# A helical minibinder against an Undibacterium arsenate reductase family protein

The surface this binder covers lies mostly at the C-terminal end of its target, an arsenate reductase family protein from Undibacterium. It consists of the last helix, the loop residues at either end of it, and one side of an earlier helix.

Target sequence: MTITIYHNPRCSKSRETLALAEAIASNQQRQLIVVEYLKQPLNEDELRHLWQQTGESLDAFVRTSEEEFATNNLSLADADKVFSAMAVAPKLMQRPVVVVDGRAVICRPPEKIHSLFAEAV

Starting binder, 86 residues: DRELRALREEAKRKIRLAADLLAEAPMSPEEVAAASAAFQQVIFGGARELRATKDPEEKRRIYRGLLAELDAMIDFFRLINRLRRQ

Modelled complex:
Amino acid sequence: MTITIYHNPRCSKSRETLALAEAIASNQQRQLIVVEYLKQPLNEDELRHLWQQTGESLDAFVRTSEEEFATNNLSLADADKVFSAMAVAPKLMQRPVVVVDGRAVICRPPEKIHSLFAEAV
Amino acid sequence: DRELRALREEAKRKIRLAADLLAEAPMSPEEVAAASAAFQQVIFGGARELRATKDPEEKRRIYRGLLAELDAMIDFFRLINRLRRQ
Repeated sequence: MTITIYHNPRCSKSRETLALAEAIASNQQRQLIVVEYLKQPLNEDELRHLWQQTGESLDAFVRTSEEEFATNNLSLADADKVFSAMAVAPKLMQRPVVVVDGRAVICRPPEKIHSLFAEAV
Repeated sequence: DRELRALREEAKRKIRLAADLLAEAPMSPEEVAAASAAFQQVIFGGARELRATKDPEEKRRIYRGLLAELDAMIDFFRLINRLRRQ
């Protein structure tokens, strides 16, 4: 059983979520996997899968305010183009994302991480 | 066991509600850390007790206790939101 966090160390919400994930992993004796997705980018298929695991609309998963969204002429109506762009411009991905047992949550605010453990009961 | 499934679904619903309320509560970082730790202890403690028994009657008792703890947390977060929200 693992907790995976897609982490950006320069993002305060990502750092706060990592601290919660570390405490949870220690308390539950789970392995914590930290993926710095800006250094180890997800490919298009992995991004699509992660998005599906969140159950969120695409607009929640994509940072549409990023310059690369405009400069690549992206539209939320064309999800394939969004994921292709995100694979080469990973700053387009919303963060942090935490995955437990095939379910993912965008932890904005960080405390949303707790909802991932409802299935434990 | 239909009742056991209903209790489980209610517990899951309250965990998700408590997480949302905690996320919205106007609390200091130190208060959030303490509430988060307590919340995880409630979830983890309940899960551990449920794993320790196969008796459906004992599981129902454990769920009812868990629901009471979650209700107390939900009530507390709602109170904080009401008293500190402007």

On the target, the patch runs from Pro109 through Glu111, His114, Ser115, Phe117, Ala118, Glu119 and Ala120 to the terminal Val121, with Leu20, Ile24 and Gln28 alongside. The binder lays its first two helices across this surface, and its third helix reaches Val121.

All structures and outcomes here are computed, with each mutation's effect inferred from a predicted complex and never measured. Each mutant is compared with the parent, meaning the best design so far.

## Around the target's terminal valine

Changing binder Ala11 to Leu gives a mutant that underperforms the parent in silico. Ala11, on helix 1, only grazes target Val121, whereas leucine rests against it. However, binder Tyr63 and Leu66 lose their contacts with that valine, and binder Gln40 loses its hydrogen bond to target His114. The larger side chain may displace the valine from a niche that already fits it.

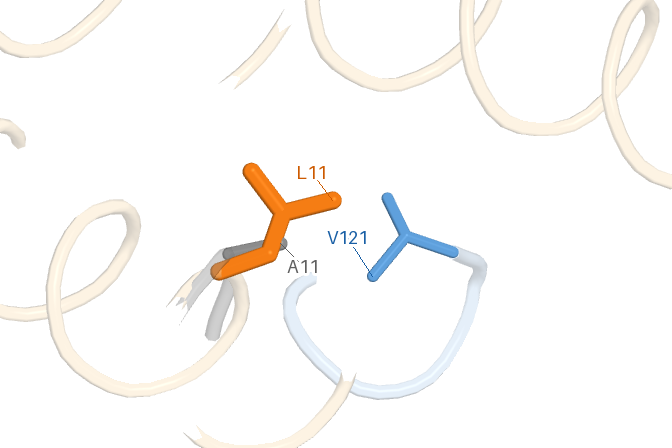
Binder Ala11 to Leu beside target Val121, with the old side chain in gray, the new one in orange and the target in blue. Each close-up shows one of several predicted models, with close polar atoms joined by dashes; the discussion ignores those that don't recur across predictions.

The double mutant Ile15 to Met and Phe44 to Leu underperforms by a wide margin. In the parent, Ile15 on helix 1 lies against target Ala118 and Val121, and Phe44 on helix 2 meets target Gln28. The mutant cannot be placed on the target with any confidence. Both replacements are hydrophobic, so shape probably matters at one or both sites, but their effects cannot be separated.

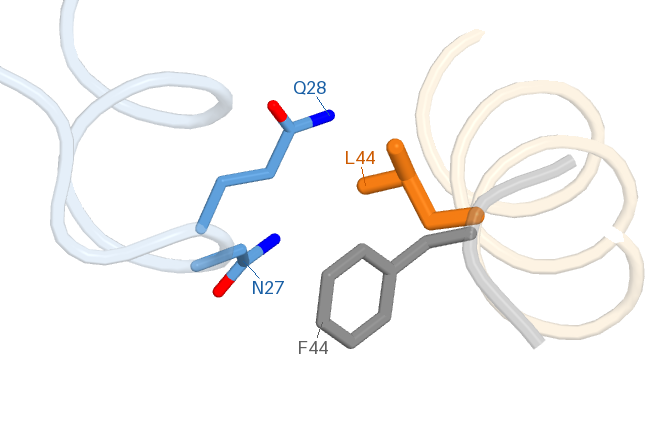
Binder Phe44 to Leu, with target Asn27 and Gln28.

With Arg8 changed to Met, the binder performs about as well as the parent, and the mutation is not kept. Arg8, on helix 1, forms a salt bridge with target Glu119, hydrogen-bonds to the backbone of Val121 and lies against that residue. Methionine retains only a glancing contact with Val121. The arginine's polar interactions thus appear dispensable when a long, neutral side chain takes its place.

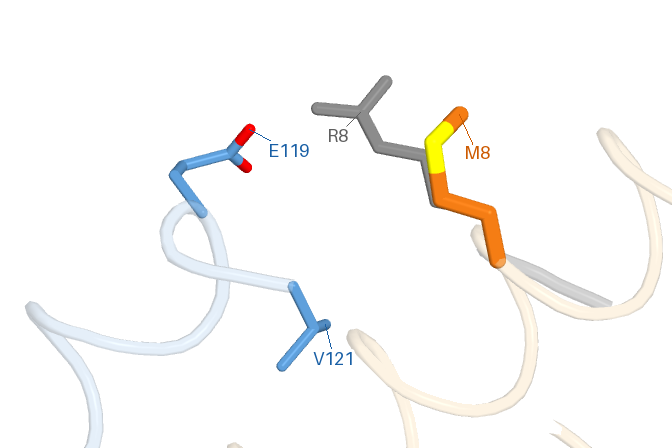
Binder Arg8 to Met, with target Glu119 and Val121.

## Along the target's last helix

Combining Arg8 to Asp with Ala19 to Thr leaves the mutant far behind the parent in silico. Aspartate gives up the arginine's polar bonds, scarcely reaches target Val121 and brings a negative charge to the neighborhood of Glu119. Further along helix 1, threonine keeps the alanine's contacts with target His114 and Ser115 and adds Lys112. Binder Phe44 gains a contact with target Ala120, while binder Tyr63 no longer rests on Val121. Charge repulsion is a plausible cause, though crowding at position 19 could contribute.

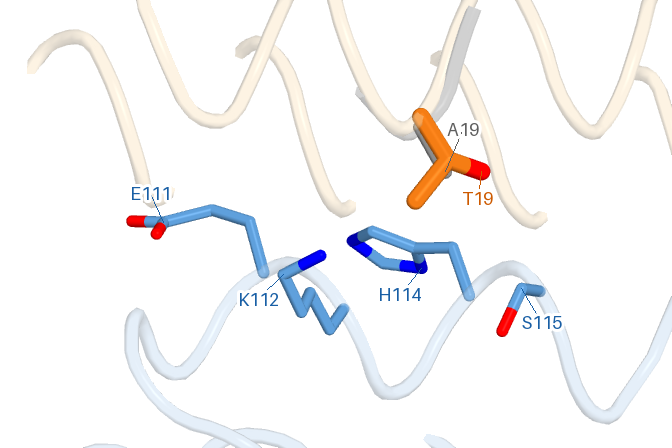
Binder Ala19 to Thr among target Glu111, Lys112, His114 and Ser115.

Ile15 to Leu together with Phe39 to Glu underperforms the parent. Leucine still touches target Ala118 and Val121, and the glutamate on helix 2 still touches His114, but binder Ser36 loses its hydrogen bond to that histidine. Putting a carboxylate where an aromatic ring was may carry a desolvation cost, although the altered branching at position 15 cannot be ruled out.

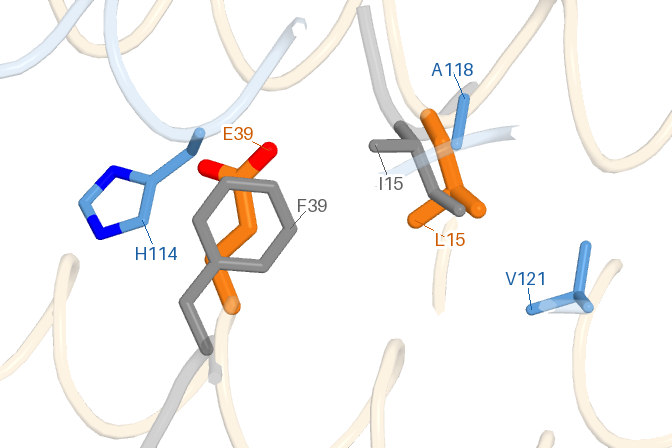
Binder Ile15 to Leu and Phe39 to Glu, with target His114, Ala118 and Val121.

On its own, Phe39 to Arg underperforms severely. The parent's phenylalanine lies against target His114, while the mutant has no reliably predicted binding position. Both charges tried at position 39 have now appeared in poorer designs, which suggests that this side of the histidine prefers a nonpolar partner.

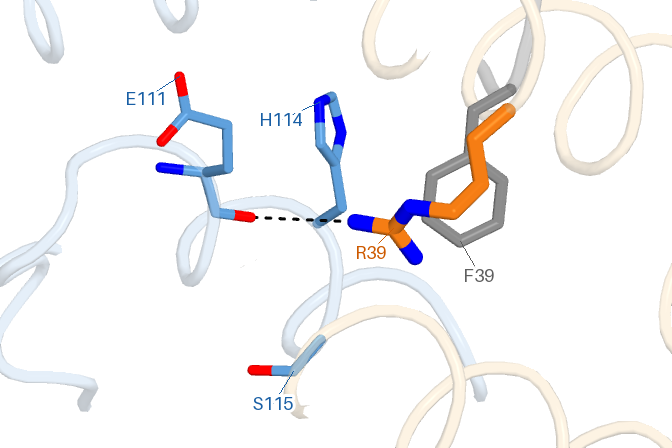
Binder Phe39 to Arg near target Glu111, His114 and Ser115.

The Ala19 to Arg mutant also falls far below the parent. Alanine's methyl group fits against target His114 and Ser115, and with arginine there the modelled complex becomes uncertain. The two helices probably approach too closely here to admit a long, charged side chain, even with target Glu111 nearby.

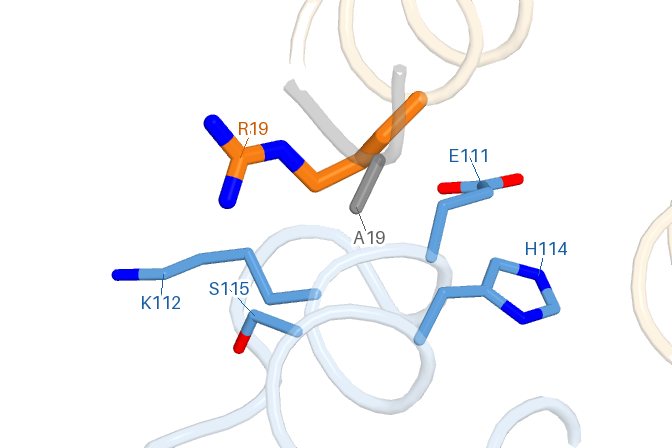
Binder Ala19 to Arg, with target Glu111, Lys112, His114 and Ser115.

## Between His114 and the target's earlier helix

Mutating Ala6 to Glu and Gln40 to Ala produces a large drop in computed performance. Position 6, on helix 1, has no consistent contact with the target in either form. Gln40, on helix 2, spans target Ile24 and His114 and hydrogen-bonds to the histidine, whereas alanine hardly reaches either. Losing that bridge is the likelier explanation, but an indirect effect of Glu6 remains possible.

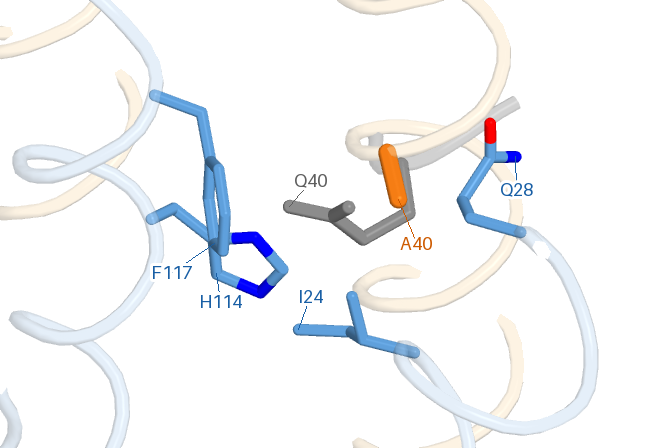
Binder Gln40 to Ala, with target Ile24, Gln28, His114 and Phe117.

Ser36 to Gln comes out about level with the parent and is not carried forward. The serine, on helix 2, hydrogen-bonds to target His114. Glutamine keeps that bond and adds packing against target Leu20, Glu111 and His114, but binder Gln40 loses its own bond to the histidine. The gains and the loss may cancel, with two amides competing for one partner.

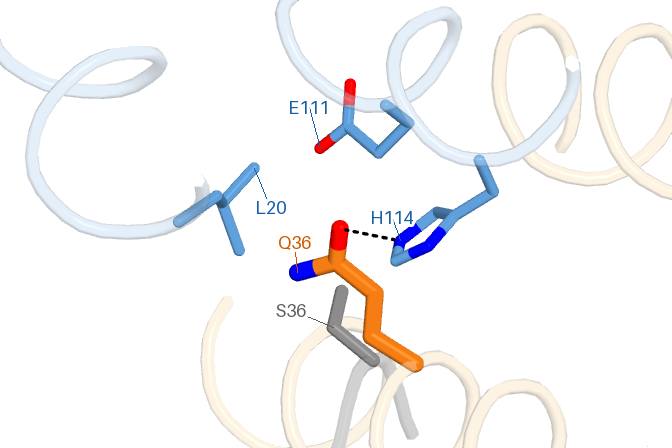
Binder Ser36 to Gln, with target Leu20, Glu111 and His114.

A mutant carrying Ser36 to Asp and Phe44 to Tyr underperforms in silico. Aspartate preserves the hydrogen bond to target His114 but sits against Glu111, which is also negative. Tyrosine keeps the contact with target Gln28, adds Ile24 and Phe117, and hydrogen-bonds to His114. Meanwhile, binder Gln40 loses its contact with Ile24 and its bond to His114, and binder Ile43 parts from Phe117. Either the like charges or the displacement of these neighbors could outweigh the new contacts.

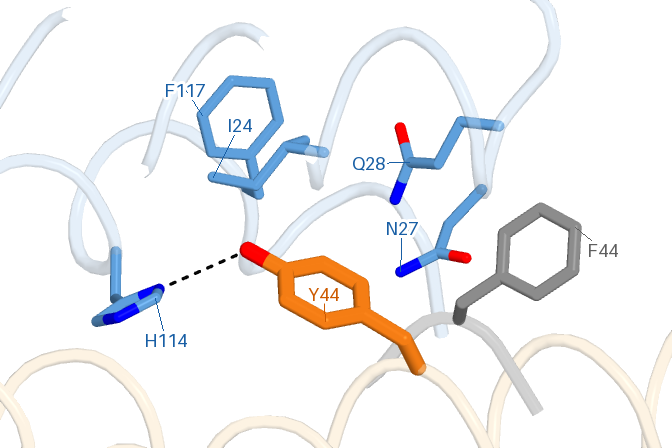
Binder Phe44 to Tyr, with target Ile24, Asn27, Gln28, His114 and Phe117.

## The third helix and the ends of the interface

Asp75 to Gly outperforms the parent in silico, and this mutant becomes the new parent. Position 75 lies on binder helix 3, where neither residue makes a persistent contact with the target. The contacts do not explain the gain, and glycine is usually unfavorable within a helix.

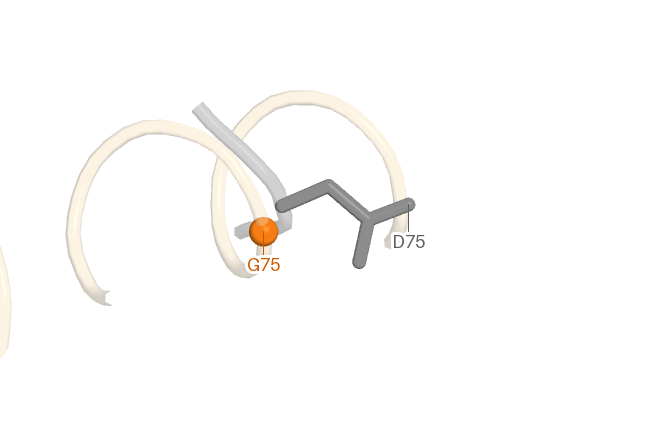
Binder Asp75 to Gly, with no target residue near enough to be drawn.

Adding Ala47 to Phe and Leu66 to Thr makes the design underperform its new parent heavily. On helix 2, phenylalanine touches target Ala120 just as alanine does. On helix 3, threonine gives up the leucine's contact with target Val121. Binder Tyr63 also comes away from that valine, and the salt bridge from binder Arg8 to target Glu119 disappears. The niche for the target's tail seems disrupted, whether by added bulk, lost hydrophobic surface or both.

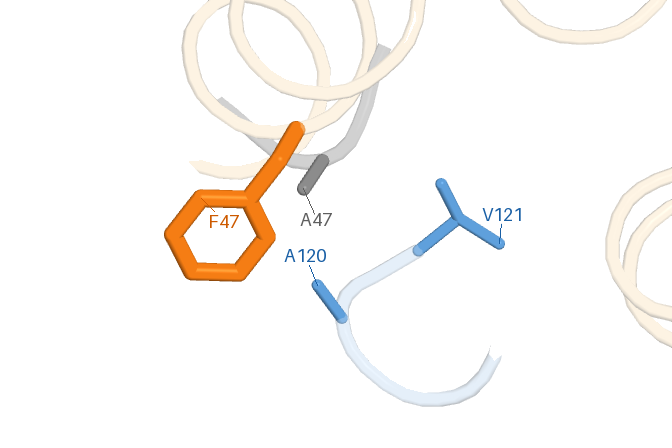
Binder Ala47 to Phe, with target Ala120 and Val121.

The Val32 to Thr mutant outperforms the parent, so Thr32 joins Gly75 in the design. This helix 2 position lies against target Glu111 before and after, and binder Phe44 picks up a contact with target Ala120. Threonine has nearly the shape of valine, and its hydroxyl may be better suited to a charged neighbor, although no new hydrogen bond is predicted.

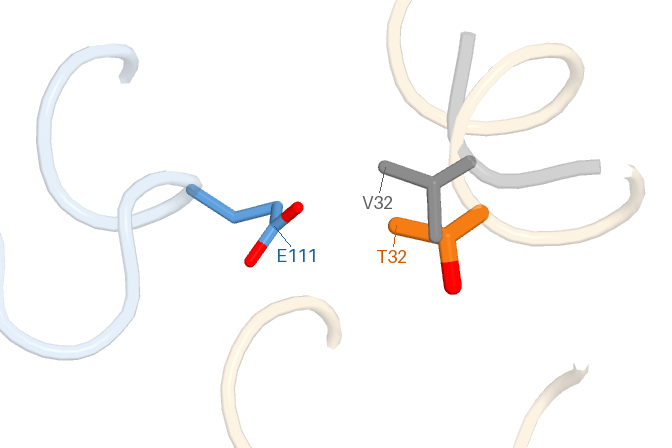
Binder Val32 to Thr beside target Glu111.

## From the middle of the patch to the tail

Replacing Ile15 with Asp sends computed performance far below the parent's. Isoleucine covers target Ala118 and Val121, while the aspartate mutant yields no trustworthy arrangement of the two proteins. A short, charged side chain is presumably a poor match for these nonpolar residues, which offer nothing to replace the water it would shed.

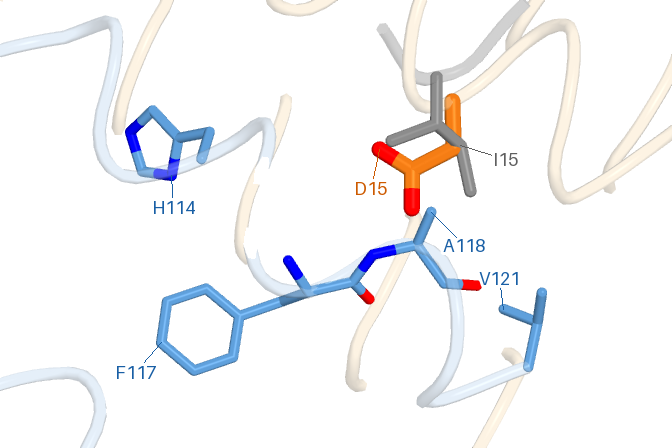
Binder Ile15 to Asp, with target His114, Phe117, Ala118 and Val121.

Together, Ser36 to Asn and Phe39 to Met outperform the parent in silico, and both are carried forward. Asparagine keeps the hydrogen bond to target His114 and reaches Leu20, without placing a negative charge by Glu111. Methionine takes over the phenylalanine's contact with His114, remaining nonpolar but more flexible. The pair may fit around the histidine more comfortably, though neither mutation can be credited alone.

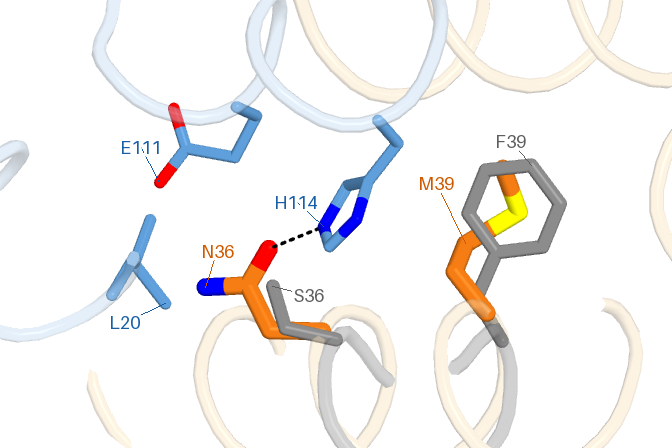
Binder Ser36 to Asn and Phe39 to Met, with target Leu20, Glu111 and His114.

As a single mutation, Arg8 to Asp underperforms this parent greatly. Here the arginine forms a salt bridge with target Glu119, hydrogen-bonds to the backbones of Glu119 and Val121, and lies against the valine. Aspartate only brushes Val121, and contacts from binder Ala47 to target Ala120 and from binder Tyr63 to Val121 are lost as well. In this background, Asp8 is damaging without any change at position 19. Since methionine is tolerated in the starting design, the likely problem is aspartate's negative charge or short reach, more than the missing salt bridge.

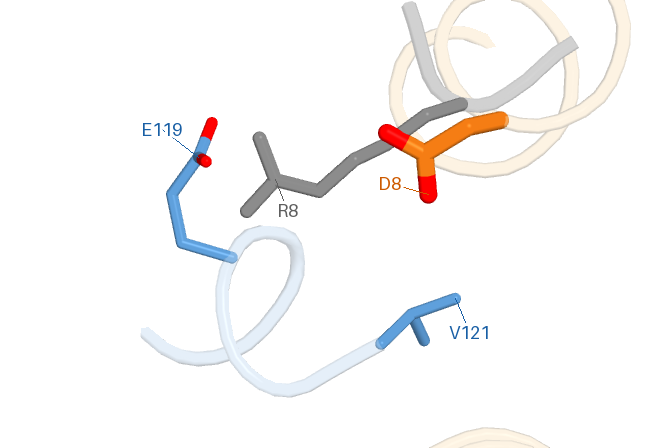
Binder Arg8 to Asp, with target Glu119 and Val121.

## The interface as a whole

The best design carries Val32 to Thr, Ser36 to Asn, Phe39 to Met and Asp75 to Gly. It far outperforms the starting binder in silico, and its interface is predicted with confidence.

Final binder sequence: DRELRALREEAKRKIRLAADLLAEAPMSPEETAAANAAMQQVIFGGARELRATKDPEEKRRIYRGLLAELDAMIGFFRLINRLRRQ

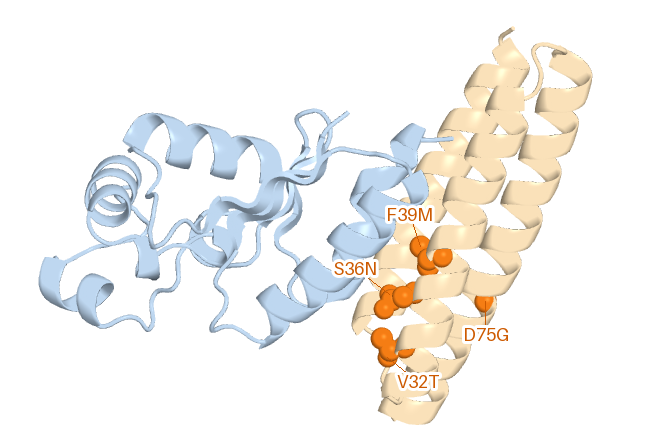
The whole final complex, with the target in pale blue, the binder in pale orange and the side chains that differ from the start as orange spheres.

At the target's tail, the predictions favor a fitted hydrophobic niche. Binder Ile15, Leu50, Tyr63 and Leu66 surround target Val121, with Ile15 also covering Ala118, and small alanines remain at binder positions 11 and 47. Binder Arg8 and Lys12 pair with target Glu119, although a long, neutral side chain also appears acceptable at position 8.

Around target His114, they favor a small residue at binder position 19, a neutral hydrogen-bonding residue at 36 and a nonpolar one at 39. Binder Gln40 and Phe44 link the target's two helices, Ile43 covers target Phe117, and threonine is preferred to valine at binder position 32, beside target Glu111.

The predictions argue against aspartate at binder positions 8 and 15, arginine at 19 and 39, and leucine at 11. Less certainly, because the evidence comes from double mutants, they also disfavor acidic residues at 36 and 39 and shorter side chains at 40 and 66. Across this patch, they give no advantage to a larger side chain that gains contacts while its neighbors lose theirs.